Q: What is the target, and where does the binder sit?

A: It is a lysozyme from Gammaproteobacteria. A three-helix minibinder lies across a broad site of helices, strands and loops. Every structure and binding effect here is computed, not measured.

Q: The target sequence is: MSRLINQNGLNLVKHFEGLYTSAYLCPAGIPTIGYGHTANVELGQSITAKEAENILQGDMQKFAVAVEKTIAVELNDNQFSALVSFAFNCGTGNLRASTLCRKLNTDDYDSVPSELSRWVKATDPSTGKKRSLAGLVKRRAAEGTLFLKQENEVKDSLSDKMPQKVDADPEMVIEQYNINARSGLRMRTGAGAEFDILAVLPLNKIVSIGKEIDHWVEVDLECDGVIDGWVYKSYLVKI

The starting binder is: MSLQRLEELMEAAPDTAADLEKNLEHVLIFLAMEENRYQDGIYSPEQYAEMRAIGLRYFREVRALLREARREERRAR

The predicted pose of the binder on its target:
Amino acid sequence: MSRLINQNGLNLVKHFEGLYTSAYLCPAGIPTIGYGHTANVELGQSITAKEAENILQGDMQKFAVAVEKTIAVELNDNQFSALVSFAFNCGTGNLRASTLCRKLNTDDYDSVPSELSRWVKATDPSTGKKRSLAGLVKRRAAEGTLFLKQENEVKDSLSDKMPQKVDADPEMVIEQYNINARSGLRMRTGAGAEFDILAVLPLNKIVSIGKEIDHWVEVDLECDGVIDGWVYKSYLVKI
Amino acid sequence: MSLQRLEELMEAAPDTAADLEKNLEHVLIFLAMEENRYQDGIYSPEQYAEMRAIGLRYFREVRALLREARREERRAR
């Protein structure tokens, strides 16, 4: 009886999460790949966008089971998938305790979008008080829209929008990169957020790179063999 | 929001208060989601503590930058 999140629901989750096709070891020692998948991930592992989507489908299973156990009334596939997305983002305990759950279990389907819209706050660590966040408002609205969507499913998923490139040519080339961060890119004393910011590198600055640790790379600002700091790799575009 | 996504958003260096307010929201969403994952049994207490510490570092950093950007924009008026 394992019901799956549908493609509309997967696309909603993908829109609000980032895709990373190479394994990443975060500072907490949790190897991560895809849309935040952490189980059985090895450093050096790579996956395609389609493999990441299949992994995400599997990761949604826990939340799909929770929705099935929590909601006692019939749900079409879009309604079900909207609630799986909600449980994934806000937690299965919050779904169980919600007024949304109580109203829906008395056949009040019409209240669900407005009940979703209440789940838009996060705690500000400096005050301990909750704040409404525009990104959560957008996410809850997307879930509400999916809940209201009729069951004529879109067959054509854009799951393979960016083709995976076959590489890597090991030819020795002096590699230079442009900084592709519109407002600039932070350079730090080390590979991680815990290291002090040394400078902000401007858009289109040309650098060469050194060692890579996770998503951080050493940069050589003068391209003269002297490492000057560490930057986040995703903003470097090979020339 | 994954840690990778948060790092990507935070390591760009926006200079306007409006852009820094968006980054503040991103870190708050990250912290909230990591707590929910911990409550759902995704993380050990040690793993959650480390993820939370990262989010709090970014929170403090963005908040300081936002305060400075607001000061600068008031002076420019």
């Amino acid at each position: 009886m394992s019901r799956l999140i549908n493609q509309n629901g997967l696309n909603l989750v993908k829109h609000f999460e980032g895709l990373y096709t190479s394994a990443y070891l975060c500072p907490a020692g949790i190897p991560t790949i895809g849309y935040g998948h952490t189980a059985n991930v090895e450093l050096g592992q790579s996956i395609t966008a389609k493999e990441a989507e299949n992994i995400l489908q599997g990761d949604m299973q826990k939340f799909a089971v929770a929705v099935e156990k929590t909601i006692a009334v019939e749900l079409n596939d879009n309604q079900f998938s909207a609630l799986v997305s909600f449980a994934f983002n806000c937690g299965t305990g919050n779904l169980r305790a919600s007024t949304l759950c109580r109203k829906l279990n008395t056949d009040d389907y019409d209240s669900v979008p407005s009940e979703l819209s209440r789940w838009v706050k996060a705690t500000d660590p400096s005050t301990g008080k909750k704040r409404s966040l525009a990104g959560l408002v957008k996410r809850r609205a997307a879930e509400g829209t999916l809940f209201l969507k009729q069951e004529n499913e879109v067959k054509d998923s854009l799951s393979d929008k960016m083709p995976q490139k076959v590489d890597a040519d090991p030819e020795m080339v002096i590699e230079q990169y442009n900084i592709n961060a519109r407002s600039g890119l932070r350079m730090r004393t080390g590979a991680g957020a815990e290291f002090d910011i040394l400078a902000v590198l401007p858009l289109n600055k040309i650098v060469s790179i050194g060692k890579e640790i996770d998503h951080w790379v050493e940069v050589d600002l003068e391209c003269d063999g002297v490492i000057d700091g560490w930057v986040y790799k995703s903003y470097l575009v090979k020339i | 929001m994954s840690l990778q996504r948060l790092e990507e958003l935070m390591e760009a260096a926006p200079d306007t208060a409006a852009d820094l307010e968006k980054n503040l929201e991103h870190v708050l969403i990250f912290l909230a989601m990591e707590e929910n994952r911990y409550q759902d049994g995704i993380y050990s207490p040690e793993q959650y503590a480390e993820m939370r510490a990262i989010g709090l570092r970014y929170f403090r950093e963005v908040r300081a930058l936002l305060r400075e950007a607001r000061r600068e924009e008031r002076r420019a008026r």

Each step alters the working design, initially this one. Replaced residues are the binder's, and their partners are the target's. In helix 3, Leu56 rests on target Pro125 and Arg63 on Ser126. Do valine in place of Leu56 and serine in place of Arg63 loosen the hold?

A: Yes, the predicted hold is reduced. Val56 only grazes Pro125 and Ser63 has no steady partner, so both seem too short. Neither stays.

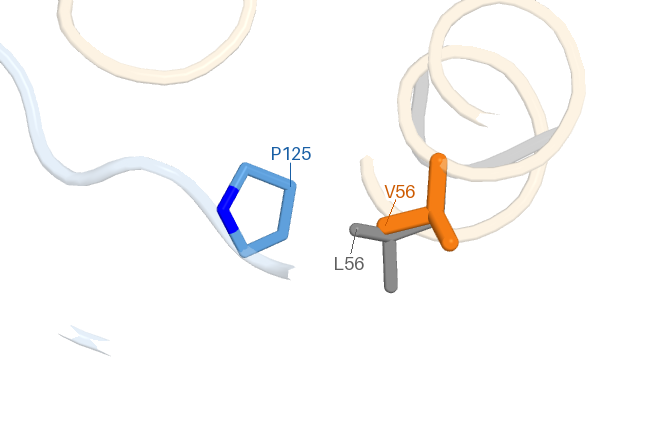
Valine in place of Leu56 by target Pro125, with the old side chain gray, the new orange and the target blue. In every panel, a dashed line is a polar contact in that particular model; the text goes by what most predictions agree on, which may be fewer bonds.

Q: Met1 hydrogen-bonds through its backbone to target Glu17, and Leu65 brushes Arg186. Are glutamine in place of Met1 and histidine in place of Leu65 better, worse or a tie?

A: Worse, as modelled. Gln1 keeps the backbone bond and His65 bonds to Arg186, though binder Glu61 leaves target Ile197. The cause is unclear.

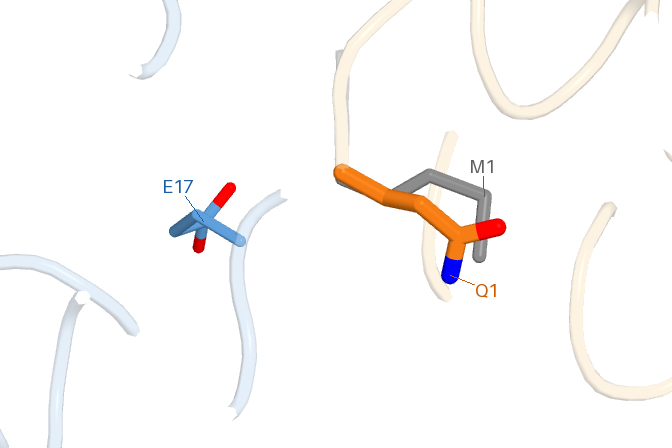
Glutamine in place of Met1 by target Glu17.

Q: Loop residue Ile42 has no steady partner, and Arg57 lies against target Glu194. Do glutamine in place of Ile42 and lysine in place of Arg57 reduce affinity?

A: Yes, predicted affinity falls. Gln42 skims Lys62 and Phe63. Lys57 gains a salt bridge to Asp196 and backbone bonds, but nears positive Arg188, which may offset them.

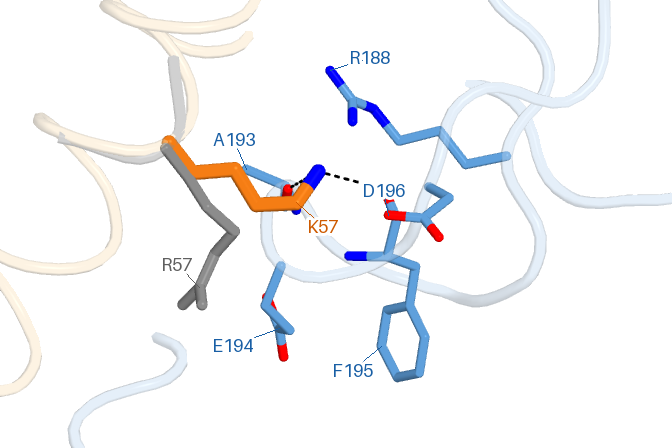
Lysine in place of Arg57 by target Arg188, Glu194 and Asp196.

Q: Met51 touches target Ala28, and Phe59 covers Asp124, Pro125 and Ser126. What happens with tyrosine in place of Met51 and tyrosine in place of Phe59?

A: Computed binding weakens. Tyr59 adds hydrogen bonds to Asp124 and Ser126, but Tyr51 moves to Cys26 and binder Tyr43 loses target Ile30. Extra bulk may disturb that patch.

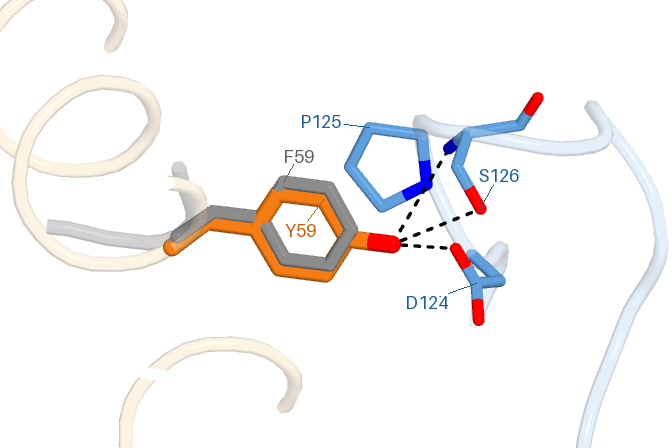
Tyrosine in place of Phe59 by target Asp124, Pro125 and Ser126.

Q: Glu50 also touches target Ala28. Does aspartate in place of Glu50, again with tyrosine in place of Phe59, loosen the hold?

A: No, the predicted hold is about the same. Asp50 still reaches Ala28, and Tyr59 makes the same bonds. This points to Tyr51 as the likelier trouble before. The starting binder remains the working design.

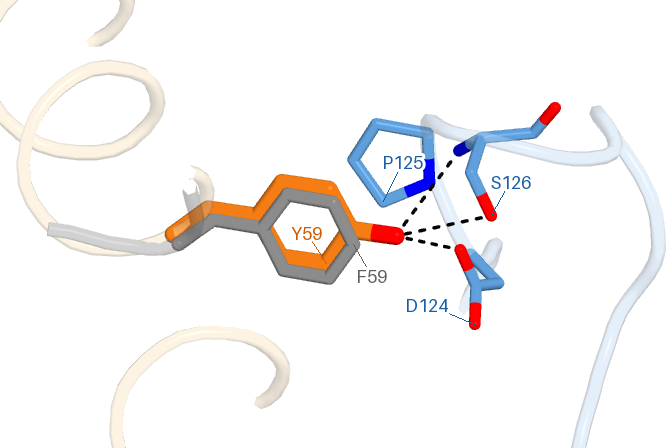
Tyrosine in place of Phe59 against target Asp124, Pro125 and Ser126.

Q: Ser2 grazes target Glu17 and Tyr20, while Met33 in helix 2 leans on Phe88. How do valine in place of Ser2 and glutamine in place of Met33 rate?

A: Better, by prediction. Val2 settles against Tyr20 and Gly36, and Gln33 hydrogen-bonds to Glu17. A nonpolar group by a ring and an amide by a carboxylate could each help. Both join the working design.

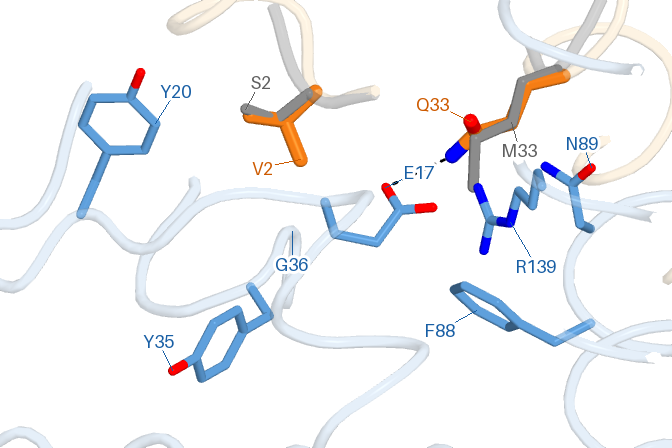
Glutamine in place of Met33 and valine in place of Ser2, near target Glu17, Tyr20, Gly36 and Phe88.

Q: Val2 now sits there, and Tyr58 in helix 3 brushes target Ala193. Do histidine in place of Val2 and valine in place of Tyr58 reduce affinity?

A: Yes, expected affinity drops. His2 only skims Glu17 and Gly36, and Val58 has no steady contact. Losing the fit against Tyr20 may matter.

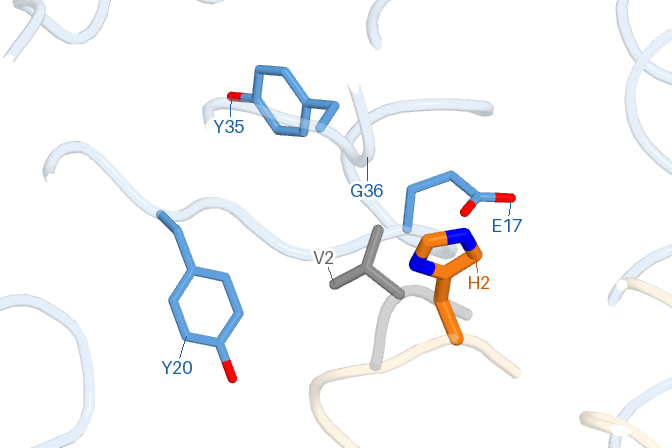
Histidine in place of Val2 by target Glu17, Tyr20 and Gly36.

Q: Glu7 in helix 1 hydrogen-bonds to target Tyr24, and Leu24 in helix 2 grazes Arg131. What follows from histidine in place of Glu7 and glutamate in place of Leu24?

A: Predicted binding improves. His7 rests on Pro27, and Glu24 forms a salt bridge with Arg131, plausibly outweighing repulsion from nearby Asp124. Binder Arg5 also gains contacts with target Tyr20 and His215. The credit cannot be divided, and both are carried forward.

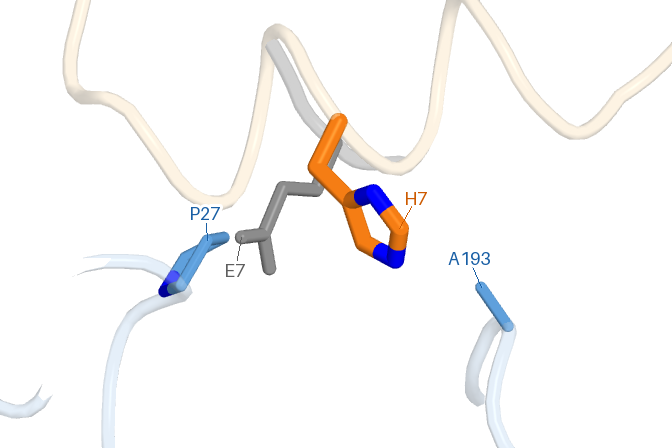
Histidine in place of Glu7 by target Pro27 and Ala193, with the old binder overlaid on the new pose.

Q: His7 touches target Pro27, and loop residue Thr16 touches Arg182 and Ser183. Do tryptophan in place of His7 and alanine in place of Thr16 loosen the hold?

A: Yes, the modelled hold slackens. Trp7 trades Pro27 for Ala193 and Glu194, while Ala16 keeps only faint contacts. Either loss could be responsible.

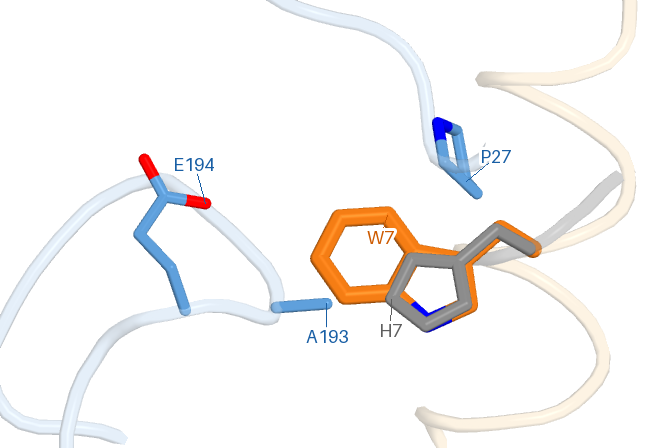
Tryptophan in place of His7 by target Pro27, Ala193 and Glu194.

Q: Val2 meets target Tyr20, and Glu24 pairs with Arg131. Are serine in place of Val2 and leucine in place of Glu24 better, worse or a tie?

A: Far worse, as computed. The binder shifts, both restored residues make only glancing contact, and the salt bridge goes. At least one of the replaced side chains seems important.

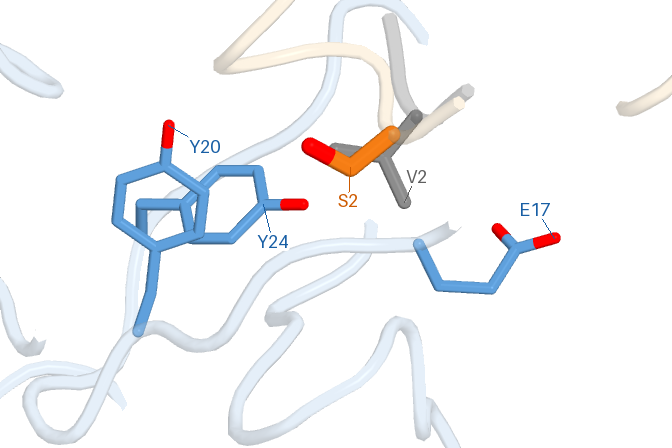
Serine in place of Val2 by target Glu17, Tyr20 and Tyr24, with the old binder overlaid.

Q: In helix 1, Leu3 lies on target Pro27 and Ala28, and Gln4 on Tyr20 and Tyr24. Do tyrosine in place of Leu3 and asparagine in place of Gln4 reduce affinity?

A: Yes, predicted affinity falls steeply. Tyr3 moves to Cys26 and Thr32. Asn4 adds hydrogen bonds, but binder Arg5 loses target Tyr20 and His215, suggesting the helix sits less well.

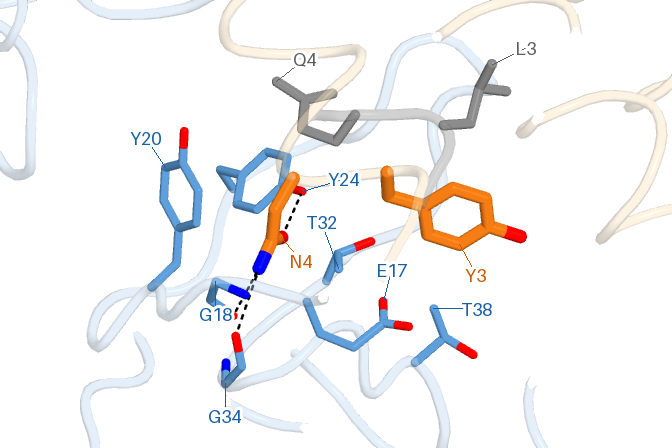
Asparagine in place of Gln4 and tyrosine in place of Leu3, near target Tyr20, Tyr24 and Thr32, with the old binder overlaid.

Q: Asp40, in helix 2, hydrogen-bonds to target Thr92 and Lys62. What happens with glutamate in place of Asp40 and valine in place of Leu3?

A: Expected binding gets much weaker. Glu40 keeps those bonds and adds a salt bridge to Lys62. However, Val3 trades Ala28 for Tyr24 and Cys26, and binder His7 leaves target Pro27, so helix 1 may be the problem.

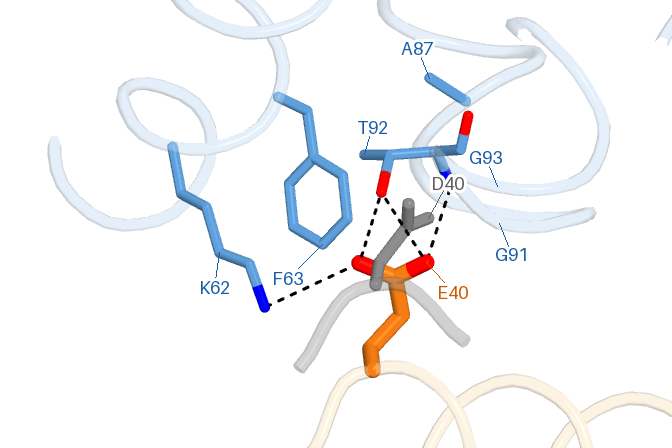
Glutamate in place of Asp40 by target Lys62, Phe63 and Thr92.

Q: Leu28 in helix 2 nestles among target Pro125, Arg131 and Leu133, and Leu56 also meets Pro125. Do phenylalanine in place of Leu28 and tyrosine in place of Leu56 loosen the hold?

A: Yes, the predicted hold is greatly reduced, and the binder cannot be placed reliably. The rings may crowd Pro125, though no dependable contacts confirm it.

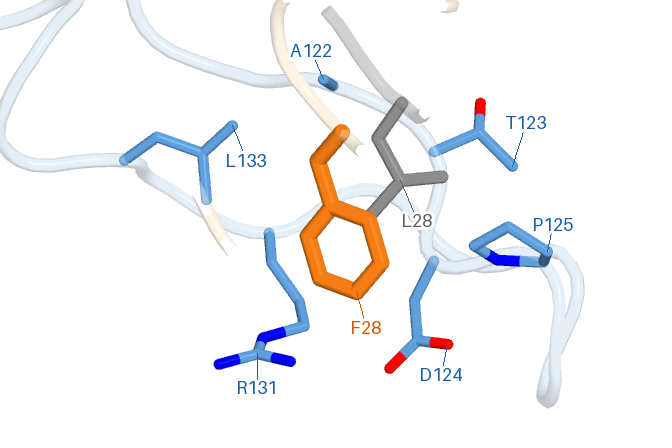
Phenylalanine in place of Leu28 by target Pro125, Arg131 and Leu133.

Q: With Met1 bonded to target Glu17 and Leu3 on Pro27 and Ala28, how do glutamine in place of Met1 and glycine in place of Leu3 rate?

A: Worse, as modelled. Gln1 touches Glu17 without the bond, and Gly3 hardly reaches Pro27. Glycine offers no side chain and may also destabilize the helix.

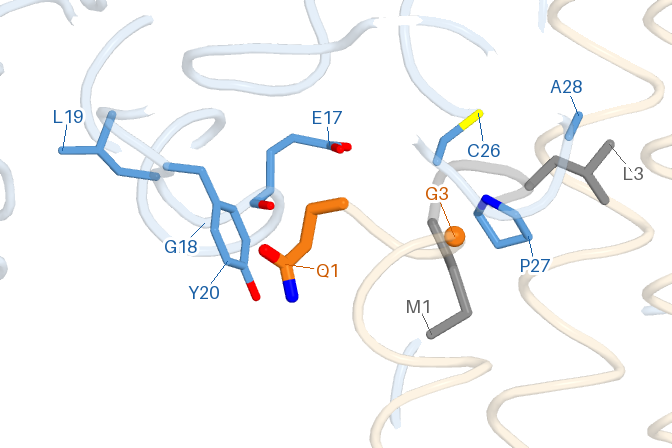
Glutamine in place of Met1 and glycine in place of Leu3, near target Glu17, Pro27 and Ala28.

Q: Arg37 in helix 2 forms a salt bridge with target Glu17 and touches Phe88. Do tryptophan in place of Arg37 and valine in place of His7, the neighbor of target Pro27, reduce affinity?

A: Yes, computed affinity drops sharply. Trp37 keeps Phe88 but cannot pair charges with Glu17, and Val7 leaves Pro27 for Trp216 and Tyr232. Both losses may contribute.

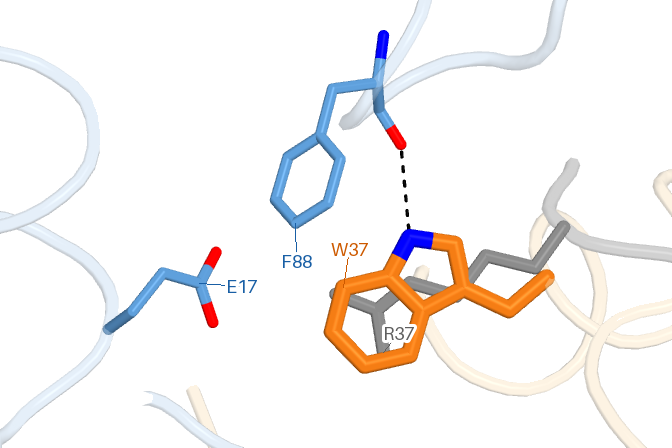
Tryptophan in place of Arg37 by target Glu17 and Phe88.

Q: Ala12 in helix 1 lies against target Tyr232 and Tyr235, and Val2 against Tyr20. What about alanine in place of Val2 and aspartate in place of Ala12?

A: Predicted binding weakens and the binder shifts. Ala2 only brushes Tyr24, and Asp12 finds no steady partner. A charge probably suits that aromatic surface poorly.

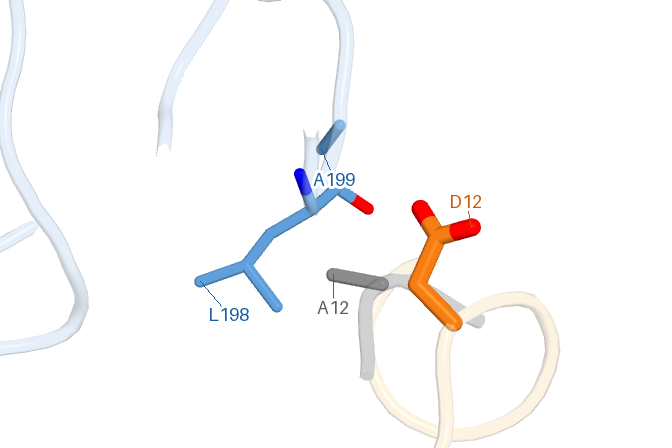
Aspartate in place of Ala12, with target Leu198 and Ala199 and the old binder overlaid.

Q: Asn23 in helix 2 skims target Tyr235. Does histidine in place of Asn23, with tyrosine in place of Leu3 beside target Pro27 and Ala28, loosen the hold?

A: Yes, the expected hold is much reduced. His23 has no steady contact, and Tyr3 touches Cys26 and Pro27. Every replacement of Leu3 loses Ala28, suggesting leucine's shape fits, though none is tested alone.

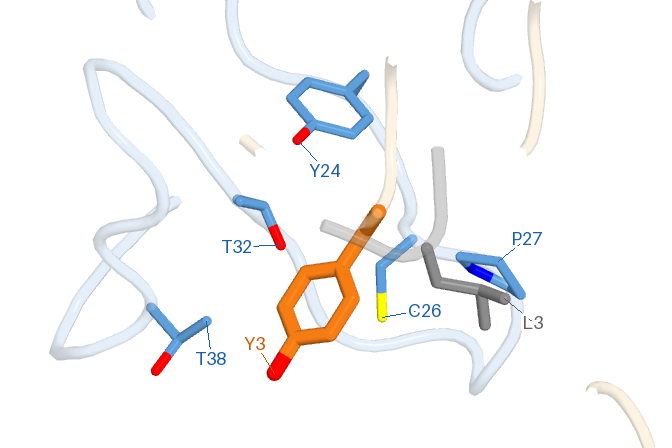
Tyrosine in place of Leu3 by target Tyr24, Cys26 and Pro27, with the old binder overlaid.

Q: Leu9 in helix 1 rests on target Tyr232, and Glu24 pairs with Arg131. Are phenylalanine in place of Leu9 and leucine in place of Glu24 better, worse or a tie?

A: Worse, by prediction. Phe9 moves to Tyr235, Leu24 gives up the salt bridge, and binder Arg63 loses its own with target Asp124. Both returns to Leu24 accompany losses, supporting a role for the charge.

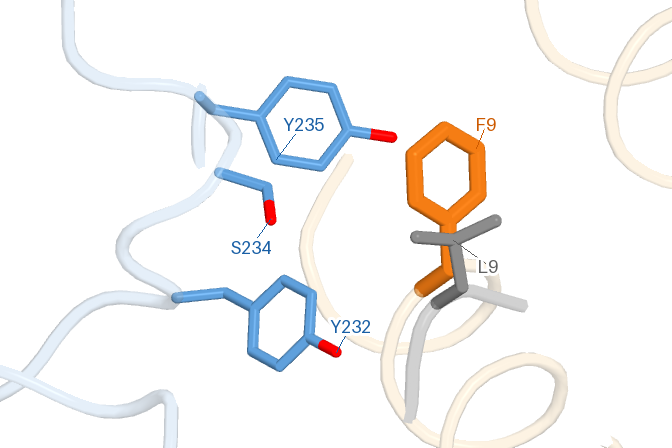
Phenylalanine in place of Leu9 by target Tyr232 and Tyr235.

Q: Which design is best overall?

A: The working design with Val2, His7, Glu24 and Gln33, predicted to bind far better than the start, with a confidently modelled interface: MVLQRLHELMEAAPDTAADLEKNEEHVLIFLAQEENRYQDGIYSPEQYAEMRAIGLRYFREVRALLREARREERRAR

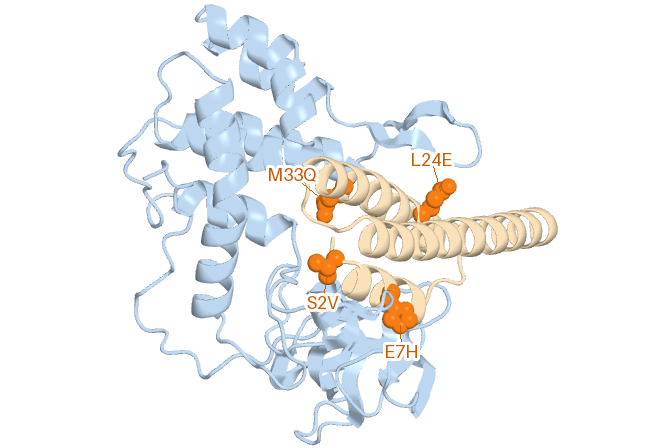
The final complex, target pale blue and binder pale orange, with side chains that differ from the start as orange spheres.

Q: What does this target want from a binder?

A: The predictions favor compact nonpolar side chains near the start: Val2 on target Tyr20, Leu3 on Pro27 and Ala28, and Leu9 and Ala12 on Tyr232, with His7 against Pro27. They favor leucine at binder positions 28 and 56, around target Pro125.

Among polar contacts, they favor Glu24 opposite target Arg131, Arg37 opposite Glu17, and Asp40 bonded to Thr92. Gln33 supplies an amide, which ends up bonded to target Asn89.

They disfavor large rings at binder positions 3, 7, 28 and 56, shrinking positions 2, 3 or 56, and a charge at 12. Added hydrogen bonds or salt bridges often fail to pay when existing packing is lost. Because replacements come in pairs, each single-position preference remains an inference.